What a nanobody needs to sit on a molybdenum cofactor guanylyltransferase

The surface in question is a shallow, mostly greasy patch where several loops meet the ends and sides of helices. It is rich in proline and valine, with two tryptophans and two histidines, and there is a little acid at one edge. It belongs to the molybdenum cofactor guanylyltransferase from Comamonadaceae, an enzyme that attaches a guanine nucleotide to the molybdenum cofactor. The binder is a nanobody of 123 residues. Everything below, structures and binding outcomes alike, is computed; nothing here was measured at the bench.

Target sequence: MAEFSQAPAASPANTLCVVLAGGQGQRMGGVDKGLQLYQNQALVAWSLARLRAQSWGVAQHIGISANRNLEKYAALGYPVWADVRPGYDGPLQGVMASLQHANSWPVPLHYVLLVPCDTPHLPLDLALRLSSALAATPARLAAARANARTHPLACLLSLHVMPELGRYLDSGQRKVQTWMEACGVQWVDFDTPAYAANAFDNLNNLADLAARPPP
Starting binder: QVQLVESGGGLVQAGGSLRLSCAASGFTFSTKAMGWYRQAPGKEREFVAAIFWIGGNTYYADSVKGRFTISRDNAKNTVYLQMNSLKPEDTAVYYCAVYKPGIQRGGPPKTYWGQGTQVTVSS

Folding the sequences together gives this model.
């Protein structure tokens, strides 16, 4: 029998870790959520810190998907890219851009790990749990679920999903979970009490900002 | 426009050393990752080494770890590959590469390649 499922497991060395900062921020008056302060740090900085602290190892390949304030994001010292096709609404444009950047990365990569910029308490074993799920199954993508609620933008994707995503987007579709389920996503549970109840809370759910940005 | 010019290739006996250089222009060198790839006759181009601008992080193919060292000089816009303990299987054309991501509304990412420099290791 051919050993097609023996592709290398996802690890820091073969995975591009991306913070998705391209959202619109409409519930916050159109502000750029990634640059809003939470406990005296920009949300994007929290997400970058969580990626760097993942238990599978120190992140080696990091980028930021953003559609505005690109220079401010780039000042953090990581590559920054906008959506490839302007005019599309929805997170899958940033996912496609991230897959394309991973495919052109200077080191051979096999996976992209995506995290939202507005979810500062993501579990530190997120990457390890998602990688283990892909290694244990034929699935080409795994995503987080917490207490029966899906969190599709906290996910690990094989680069092999890129043609199917391209077709999905070319057909005019944009719903993230619909695409993931069509690709056979493996949901990974991060339930209480083993995980904190606020692990996947976004900024809107954390009641309020700890402080507003100084002028 | 992006230009990458490799030099330093040549003929060397097994066990010997060579240092490749790649002079870069047409982009902001200090903020880009640089890499070396190689292609032997009849084979696909393969990754050799890469160096990132932040932290000086370096990456190597398993076949060259411990023998090759990638480095960069941002003042000279140059990336180097020090190749020690060369083996006949290291014989290939060596290519310098830069990854240049799109920013803002830019198009898809693009990798730029040099013309290559021949390295031949005789037994």
């Amino acid at each position: 029998m051919a050993e097609f499922s023996q592709a290398p497991a996802a690890s820091p060395a073969n995975t591009l870790c991306v913070v998705l900062a391209g959202g619109q921020g409409q519930r916050m008056g159109g502000v750029d959520k990634g640059l809003q302060l939470y406990q005296n740090q920009a949300l994007v900085a929290w997400s970058l810190a969580r990626l760097r602290a993942q238990s599978w190892g120190v992140a080696q390949h990091i980028g930021i998907s953003a559609n505005r304030n690109l220079e401010k994001y780039a000042a953090l010292g990581y590559p920054v890219w906008a959506d490839v096709r302007p005019g599309y609404d929805g997170p899958l444009q940033g996912v496609m851009a991230s897959l394309q950047h991973a495919n052109s990365w200077p080191v051979p990569l096999h996976y992209v790990l995506l995290v939202p910029c507005d979810t500062p308490h993501l579990p530190l074993d997120l990457a390890l749990r998602l990688s283990s799920a892909l290694a244990a199954t034929p699935a080409r993508l795994a995503a987080a679920r917490a207490n029966a609620r899906t969190h599709p933008l906290a996910c690990l994707l094989s680069l092999h999903v890129m043609p199917e995503l391209g077709r999905y987007l070319d057909s005019g579709q944009r719903k993230v979970q619909t695409w993931m389920e069509a690709c056979g996503v493996q949901w990974v549970d991060f339930d209480t009490p083993a995980y904190a109840a606020n692990a996947f809370d976004n900024l809107n759910n954390l009641a309020d900002l700890a402080a507003r940005p100084p002028p | 426009q992006v230009q990458l010019v490799e030099s330093g290739g040549g003929l060397v006996q097994a066990g010997g050393s060579l240092r490749l250089s790649c002079a870069a222009s047409g982009f902001t060198f200090s903020t880009k990752a640089m890499g070396w790839y190689r292609q032997a006759p009849g084979k696909e181009r393969e990754f050799v080494a890469a160096i990132f601008w932040i932290g000086g992080n370096t990456y190597y193919a398993d076949s060259v770890k411990g023998r090759f060292t990638i480095s960069r000089d941002n003042a000279k816009n140059t990336v180097y590959l020090q190749m020690n303990s060369l083996k006949p299987e290291d014989t290939a054309v060596y290519y310098c590469a830069v990854y240049k991501p799109g920013i803002q509304r830019g198009g898809p990412p693009k990798t730029y390649w040099g013309q290559g420099t021949q390295v031949t290791v005789s037994s």

Numbering simply runs along each chain as shown, so it won't match the usual antibody schemes. In the starting model, the binder's Ala33, Ala50, Phe52 and Tyr99 gather around the target's Pro106. Binder Tyr37 hydrogen-bonds to the backbone of Pro106, and Phe47 covers target Val107 and Pro108. Binder Tyr59 reaches Gln60 and His61, Trp53 lies against Pro79, and the long CDR3 runs along the target's helices. Each variant below is compared with the current lead, which at first is the starting design.

Start with Phe52→Tyr in CDR2. The old Phe52 packs against the target's His61, Trp105 and Pro106. Introducing Phe52→Tyr into the binder is predicted to lower its affinity for the target, by a clear margin, so the starting design stays the lead. The model doesn't place Tyr52 reliably enough to read new contacts. A likely reason is that the added hydroxyl puts a polar group into a greasy contact.

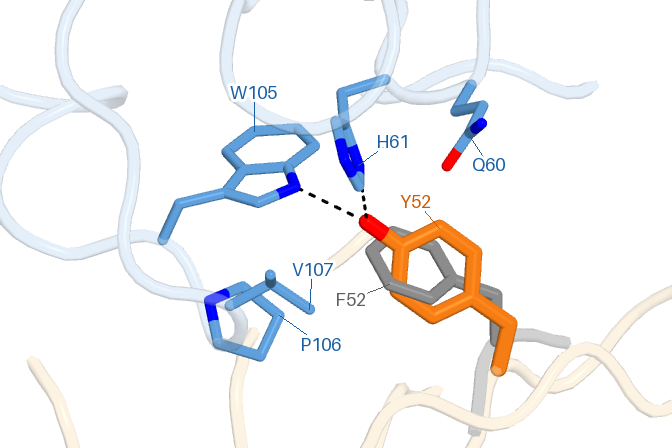
Close-up of Phe52→Tyr, with the old side chain in gray, the new one in orange and the target's Gln60, His61, Trp105, Pro106 and Val107 in blue. The close-ups each come from a single predicted structure, whose polar contacts are dashed; some don't hold up in repeat predictions, and the text doesn't count them.

Next is Tyr59→Arg, also in CDR2. Tyr59 hydrogen-bonds to the backbone of target Gln60 and packs on Gln60, His61 and Val107. Computed binding was evaluated for Tyr59→Arg, which hurts it badly, and the lead is unchanged. Arg59 has no trustworthy position in the model. Arginine is long and charged and has no aromatic ring, so it probably can't replace tyrosine's flat packing here.

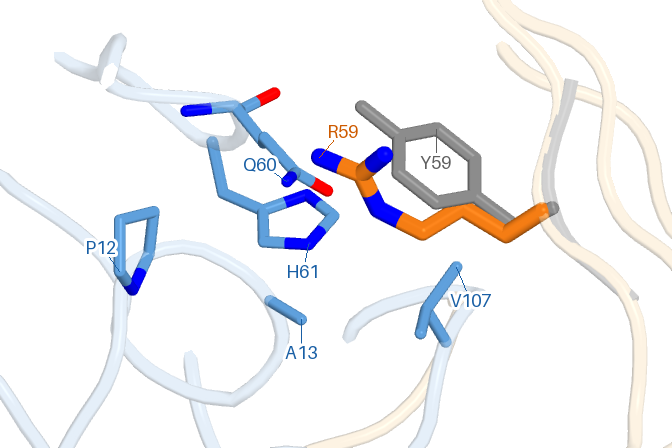
Close-up of Tyr59→Arg, the variant laid onto the earlier design's pose, with the target's Pro12, Ala13, Gln60, His61 and Val107.

Now a small change in CDR3, Gly102→Ala. Gly102 only grazes the target's Val80. The Gly102→Ala variant is a keeper: it is predicted to bind the target better, by a clear margin, and it becomes the current lead. Ala102 now shares a backbone-to-backbone hydrogen bond with Val80, while binder Tyr99 gives up its packing on target His101. The new hydrogen bond may well account for the gain, though that is an inference.

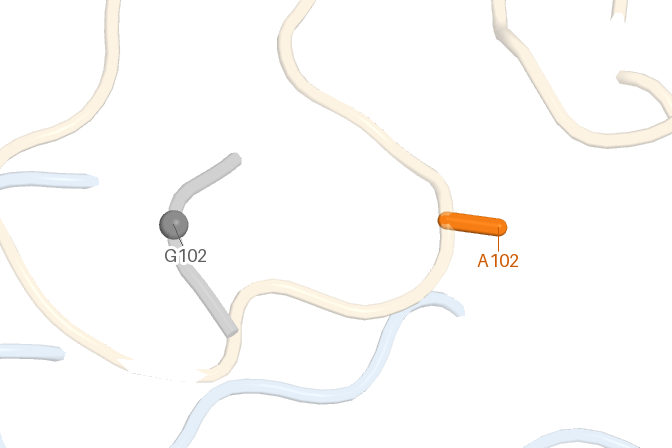
Close-up of Gly102→Ala, the old binder laid onto the new pose; no target residue is close enough to be drawn.

With Ala102 in place, consider Pro109→Thr near the end of CDR3. Pro109 packs on the target's Gln100, His101 and Ser104. Predicted binding verdict for Pro109→Thr in the binder: worsened, clearly though not drastically, so the Ala102 design remains the lead. Thr109 keeps no lasting contact with the target and the whole pose shifts. Binder Phe52 slides from Trp105 and Pro106 towards Tyr78 and Pro79, Phe47 loses Pro108, and Tyr37 now packs on Pro106. Threonine is more polar than proline, which may be why it holds this spot less well.

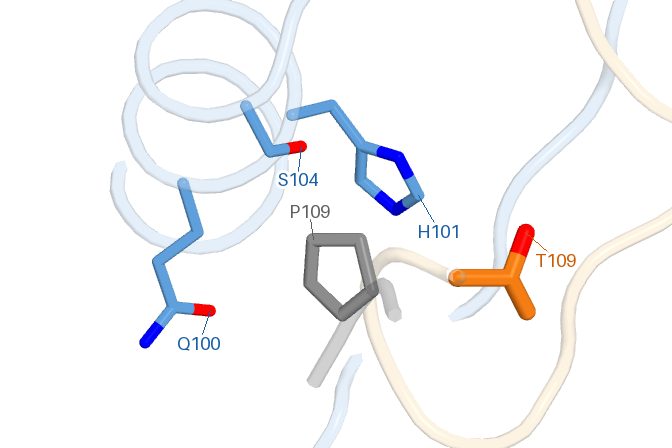
Close-up of Pro109→Thr, with the target's Gln100, His101 and Ser104.

Ala33→Leu is a change in CDR1. Ala33 is a small residue that lightly touches target Pro106. If you make Ala33→Leu in this binder, predicted binding to the target goes down, and by a lot; the lead stands. Leu33 can't be placed with confidence, so there are no new contacts to discuss. The likely problem is size, since leucine needs more room than alanine beside that proline.

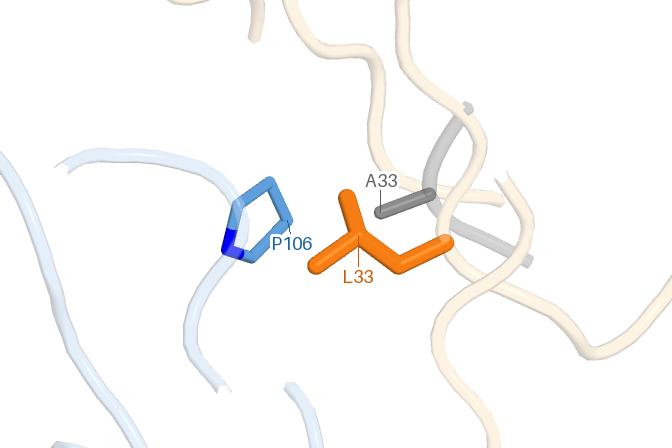
Close-up of Ala33→Leu, with the target's Pro106.

Tyr99→Asn goes to the middle of the interface. In the current lead, Tyr99 hydrogen-bonds to target His101 and packs on Ser104, Trp105 and Pro106. In the Tyr99→Asn variant, recognition of the target is predicted to be much poorer, and the lead is kept. The model gives no dependable placement for Asn99. Asparagine is small and polar, with no ring to lay against tryptophan and proline, and that probably costs a good deal.

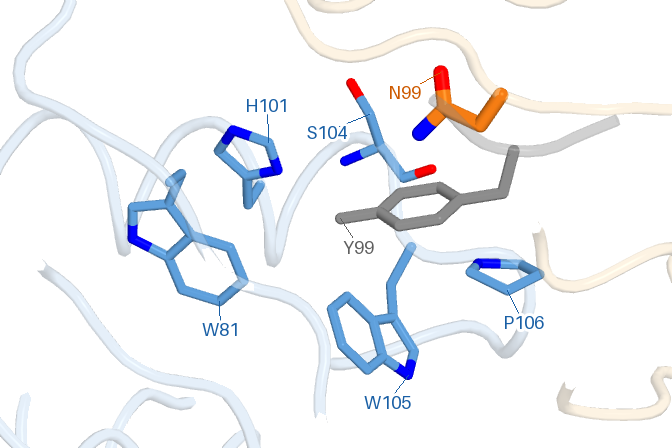
Close-up of Tyr99→Asn, the variant laid onto the earlier design's pose, with the target's Trp81, His101, Ser104, Trp105 and Pro106.

Ala50→Arg is back in CDR2, where Ala50 packs on target Pro106. Introducing Ala50→Arg into the binder is expected to lower its affinity for the target sharply, so the lead doesn't move. Arg50 has no position worth interpreting. A large charged side chain is probably a poor match for a spot where a single methyl group meets a proline.

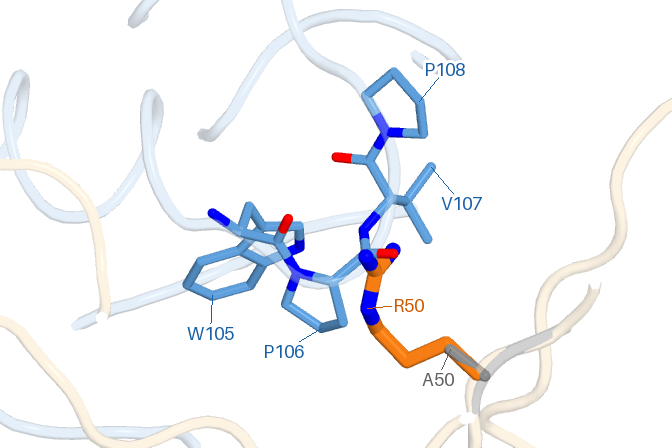
Close-up of Ala50→Arg, the variant laid onto the earlier design's pose, with the target's Trp105, Pro106, Val107 and Pro108.

Tyr59→Ile returns to the CDR2 tyrosine, still bonded to the backbone of target Gln60 and packed on Gln60, His61 and Val107. Modelled binding was evaluated for Tyr59→Ile, which hurts it severely; the lead is unchanged. Ile59 isn't placed reliably. Isoleucine is greasy but has neither a ring nor a hydrogen-bonding group in its side chain, so greasiness alone doesn't seem to be enough here.

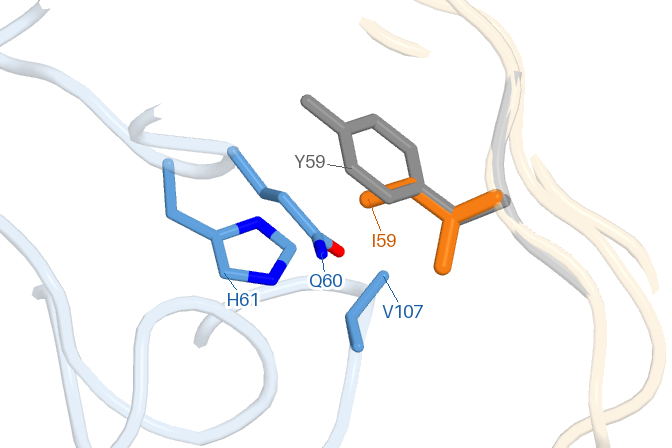
Close-up of Tyr59→Ile, the variant laid onto the earlier design's pose, with the target's Gln60, His61 and Val107.

Tyr99→Phe + Gln104→Ser makes two changes in CDR3. Tyr99 has the contacts given above. Gln104 shares backbone hydrogen bonds with the target's Val80 and Ala82, and packs on Trp81 and His101. The Tyr99→Phe + Gln104→Ser variant is a keeper, predicted to bind the target far better, and it takes over as the current lead. Phe99 packs on Pro106 without the old bond to His101. Ser104 keeps its backbone bonds and its packing on Trp81, but leaves His101. Nearby, binder Lys100 now packs on Pro79, Trp81 and Trp105, while Trp53 loses Tyr78 and Tyr59 loses its packing on Gln60. Phenylalanine keeps the ring and drops a polar hydroxyl, which may suit this greasy spot, but the two changes came together and the gain can't be assigned to either.

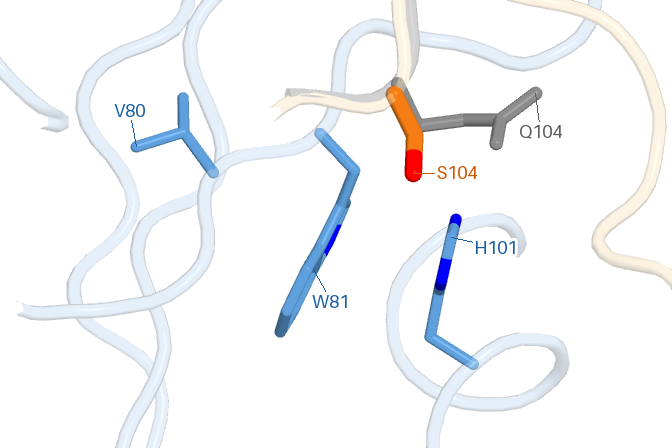
Close-up of Gln104→Ser, with the target's Val80, Trp81 and His101.

Trp53→Tyr + Gly106→Asn is another pair, made on that new lead. Trp53 in CDR2 packs on target Pro79, and Gly106 in CDR3 lightly touches Ala82, Asp83 and Val84. Predicted binding verdict for Trp53→Tyr + Gly106→Asn in the binder: worsened, by a large margin, so the lead stays. Neither new side chain is placed with confidence. The smaller ring at 53 and the added bulk at 106 are both plausible culprits, and nothing here separates them.

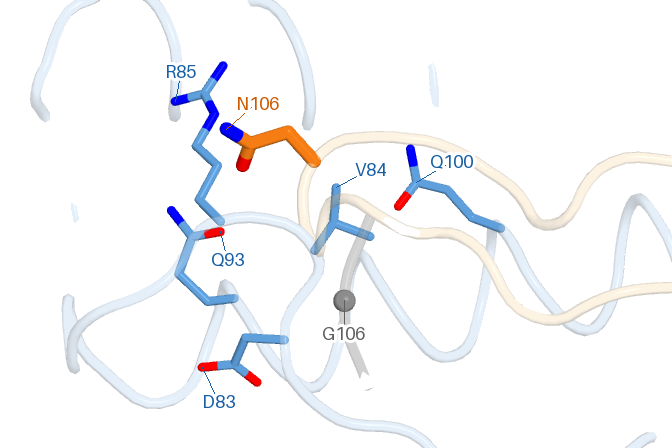
Close-up of Gly106→Asn, the variant laid onto the earlier design's pose, with the target's Asp83, Val84, Arg85, Gln93 and Gln100.

Ala50→Gly tests the same CDR2 alanine in the other direction, towards less side chain. Ala50 still packs on target Pro106. If you make Ala50→Gly in this binder, computed binding to the target goes down a long way, and the lead holds. Gly50 makes no lasting contact. Binder Tyr37 loses its hydrogen bond to the backbone of Pro106, and Lys100 lets go of Trp81 and His101, while Phe52 picks up Pro79 and Tyr59 picks up Gln60. Losing the methyl group probably leaves Pro106 poorly covered.

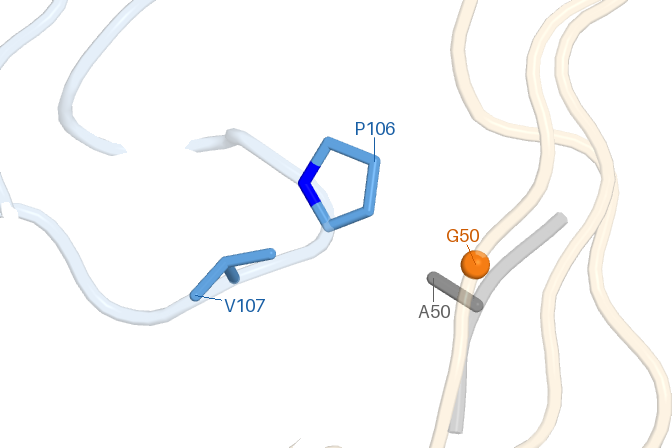
Close-up of Ala50→Gly, with the target's Pro106 and Val107.

Tyr59→Asp puts an acid at the CDR2 tyrosine, which in this lead bonds to the backbone of Gln60 and packs on His61 and Val107. In the Tyr59→Asp variant, recognition of the target is predicted to be far poorer; the lead is retained. Asp59 has no clear position. Like arginine and isoleucine before it, aspartate lacks the aromatic ring, and that shared loss is the simplest explanation.

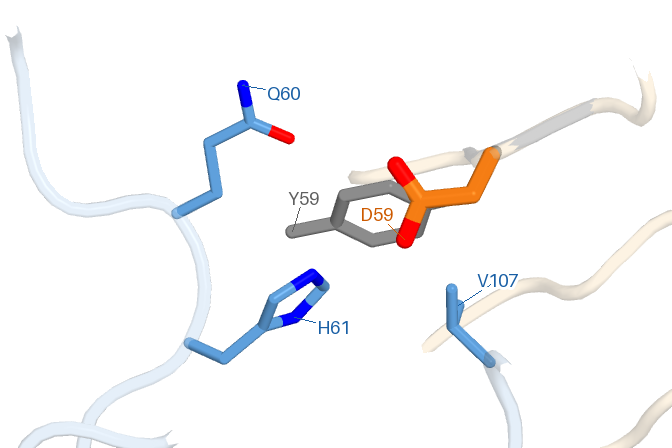
Close-up of Tyr59→Asp, the variant laid onto the earlier design's pose, with the target's Gln60, His61 and Val107.

Pro109→Asn revisits the CDR3 proline that packs on target Gln100, His101 and Ser104. Introducing Pro109→Asn into the binder is predicted to lower its affinity for the target strongly, so the lead is untouched. Asn109 just brushes His101, and the pose shifts. Binder Tyr37 swaps its hydrogen bond at Pro106 for packing on Pro106 and Val107, Phe47 trades Pro108 for Gln60, and Ala50 leaves Pro106. As with threonine, a more polar side chain seems a weak substitute for proline.

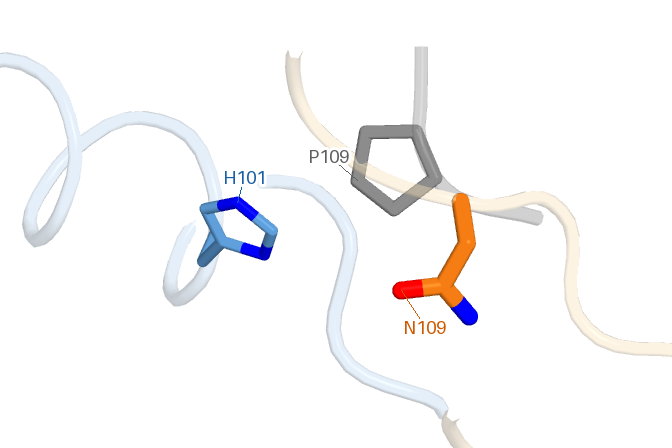
Close-up of Pro109→Asn, the old binder laid onto the new pose, with the target's His101.

Gly107→Lys sits two residues earlier in CDR3, where Gly107 shares a backbone-to-backbone hydrogen bond with target Val84. Computed binding was evaluated for Gly107→Lys, which hurts it heavily, and the lead remains. Lys107 has only a faint contact with Val84, the bond is gone and the pose shifts: Tyr37 again trades its hydrogen bond for packing on Pro106 and Val107, and Phe47 leaves Val107 and Pro108 for Gln60. A long charged side chain probably doesn't fit where glycine had none.

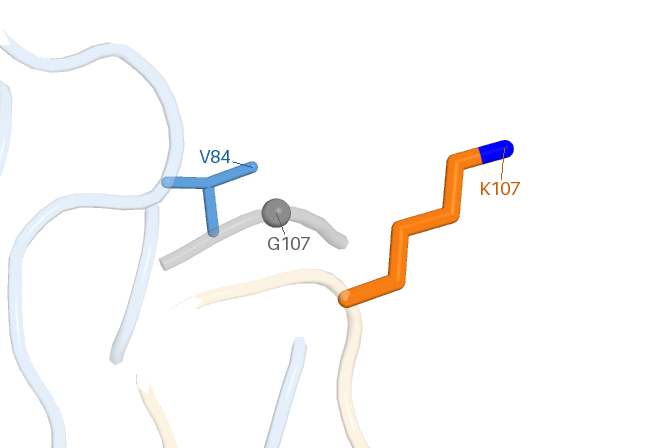
Close-up of Gly107→Lys, with the target's Val84.

Lys100→Pro changes the CDR3 lysine that packs on the target's Pro79, Trp81, His101 and Trp105 and hydrogen-bonds to His101. The Lys100→Pro variant is a keeper, predicted to bind the target better by a clear margin, and it becomes the current lead. Pro100 packs on Ser104 instead, and binder Pro108 gains packing on Val84. Those contacts don't explain the gain, since the lysine appeared to be the better connected of the two.

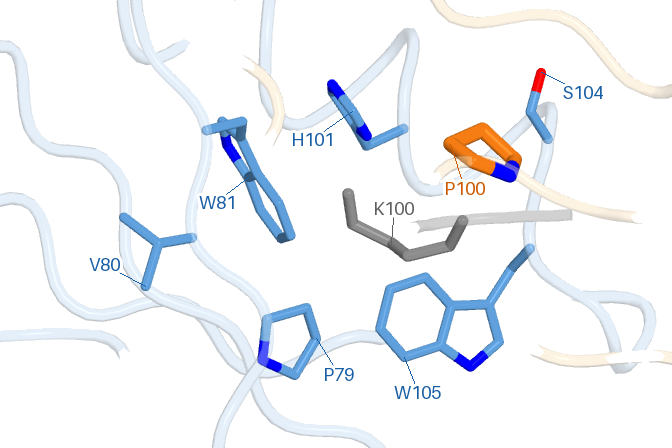
Close-up of Lys100→Pro, with the target's Pro79, Val80, Trp81, His101, Ser104 and Trp105.

Phe52→Asn + Phe99→Val alters both phenylalanines that pack on target Trp105 and Pro106. Predicted binding verdict for Phe52→Asn + Phe99→Val in the binder: worsened, by a large margin, so the Pro100 design stays ahead. Neither replacement is placed reliably. Both aromatic rings go at once, which probably strips cover from the tryptophan and proline, but the share due to each can't be told.

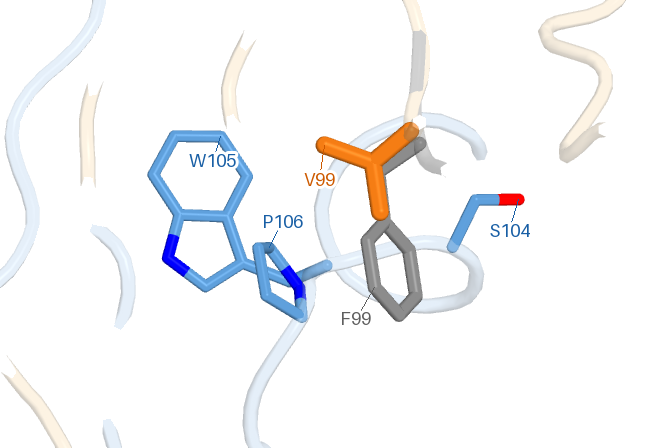
Close-up of Phe99→Val, with the target's Ser104, Trp105 and Pro106.

That leaves the design with Phe99, Pro100, Ala102 and Ser104 as the overall best, predicted to bind far better than the starting binder.

Best design: QVQLVESGGGLVQAGGSLRLSCAASGFTFSTKAMGWYRQAPGKEREFVAAIFWIGGNTYYADSVKGRFTISRDNAKNTVYLQMNSLKPEDTAVYYCAVFPPAISRGGPPKTYWGQGTQVTVSS

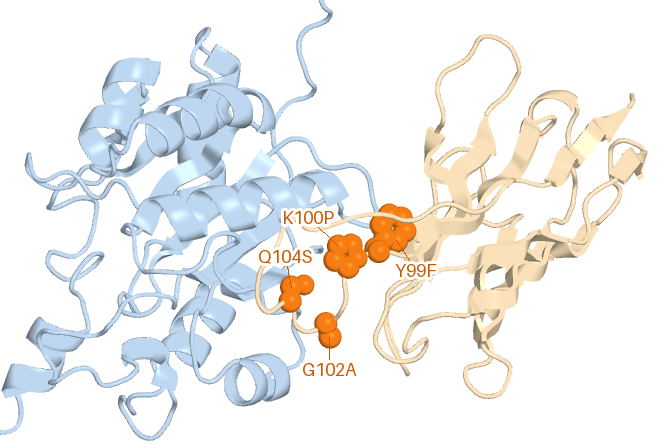
The whole final complex, target in pale blue and binder in pale orange, with the side chains that differ from the start as orange spheres.

So what does this target want from a binder? The predictions favor aromatic side chains around Pro106 and Trp105. At binder position 52, phenylalanine is preferred to tyrosine. At 99, asparagine does badly, and phenylalanine appears in the best design, though it arrived together with Ser104. Position 59 wants its tyrosine: a positive charge, a negative charge and a plain greasy side chain all fare much worse. Beside Pro106, small is favored, with alanine at 33 over leucine, and alanine at 50 over both arginine and glycine.

In CDR3, the predictions favor proline at 109 over threonine or asparagine, glycine at 107 over lysine, alanine at 102 over glycine, and proline at 100 over lysine, the last for reasons the contacts don't show. Keeping Trp53 and Gly106 looks prudent, although they were only changed together. The final model also has Ile103 on the target's Leu70, Glu71 and Ala74, and Arg105 in a salt bridge with Glu71; neither was varied, so their worth is untested. The things to avoid are bulk or charge against Pro106, polar replacements for the greasy residues that cover it, and side chains that disturb the backbone pairing of CDR3 with Val80, Ala82 and Val84.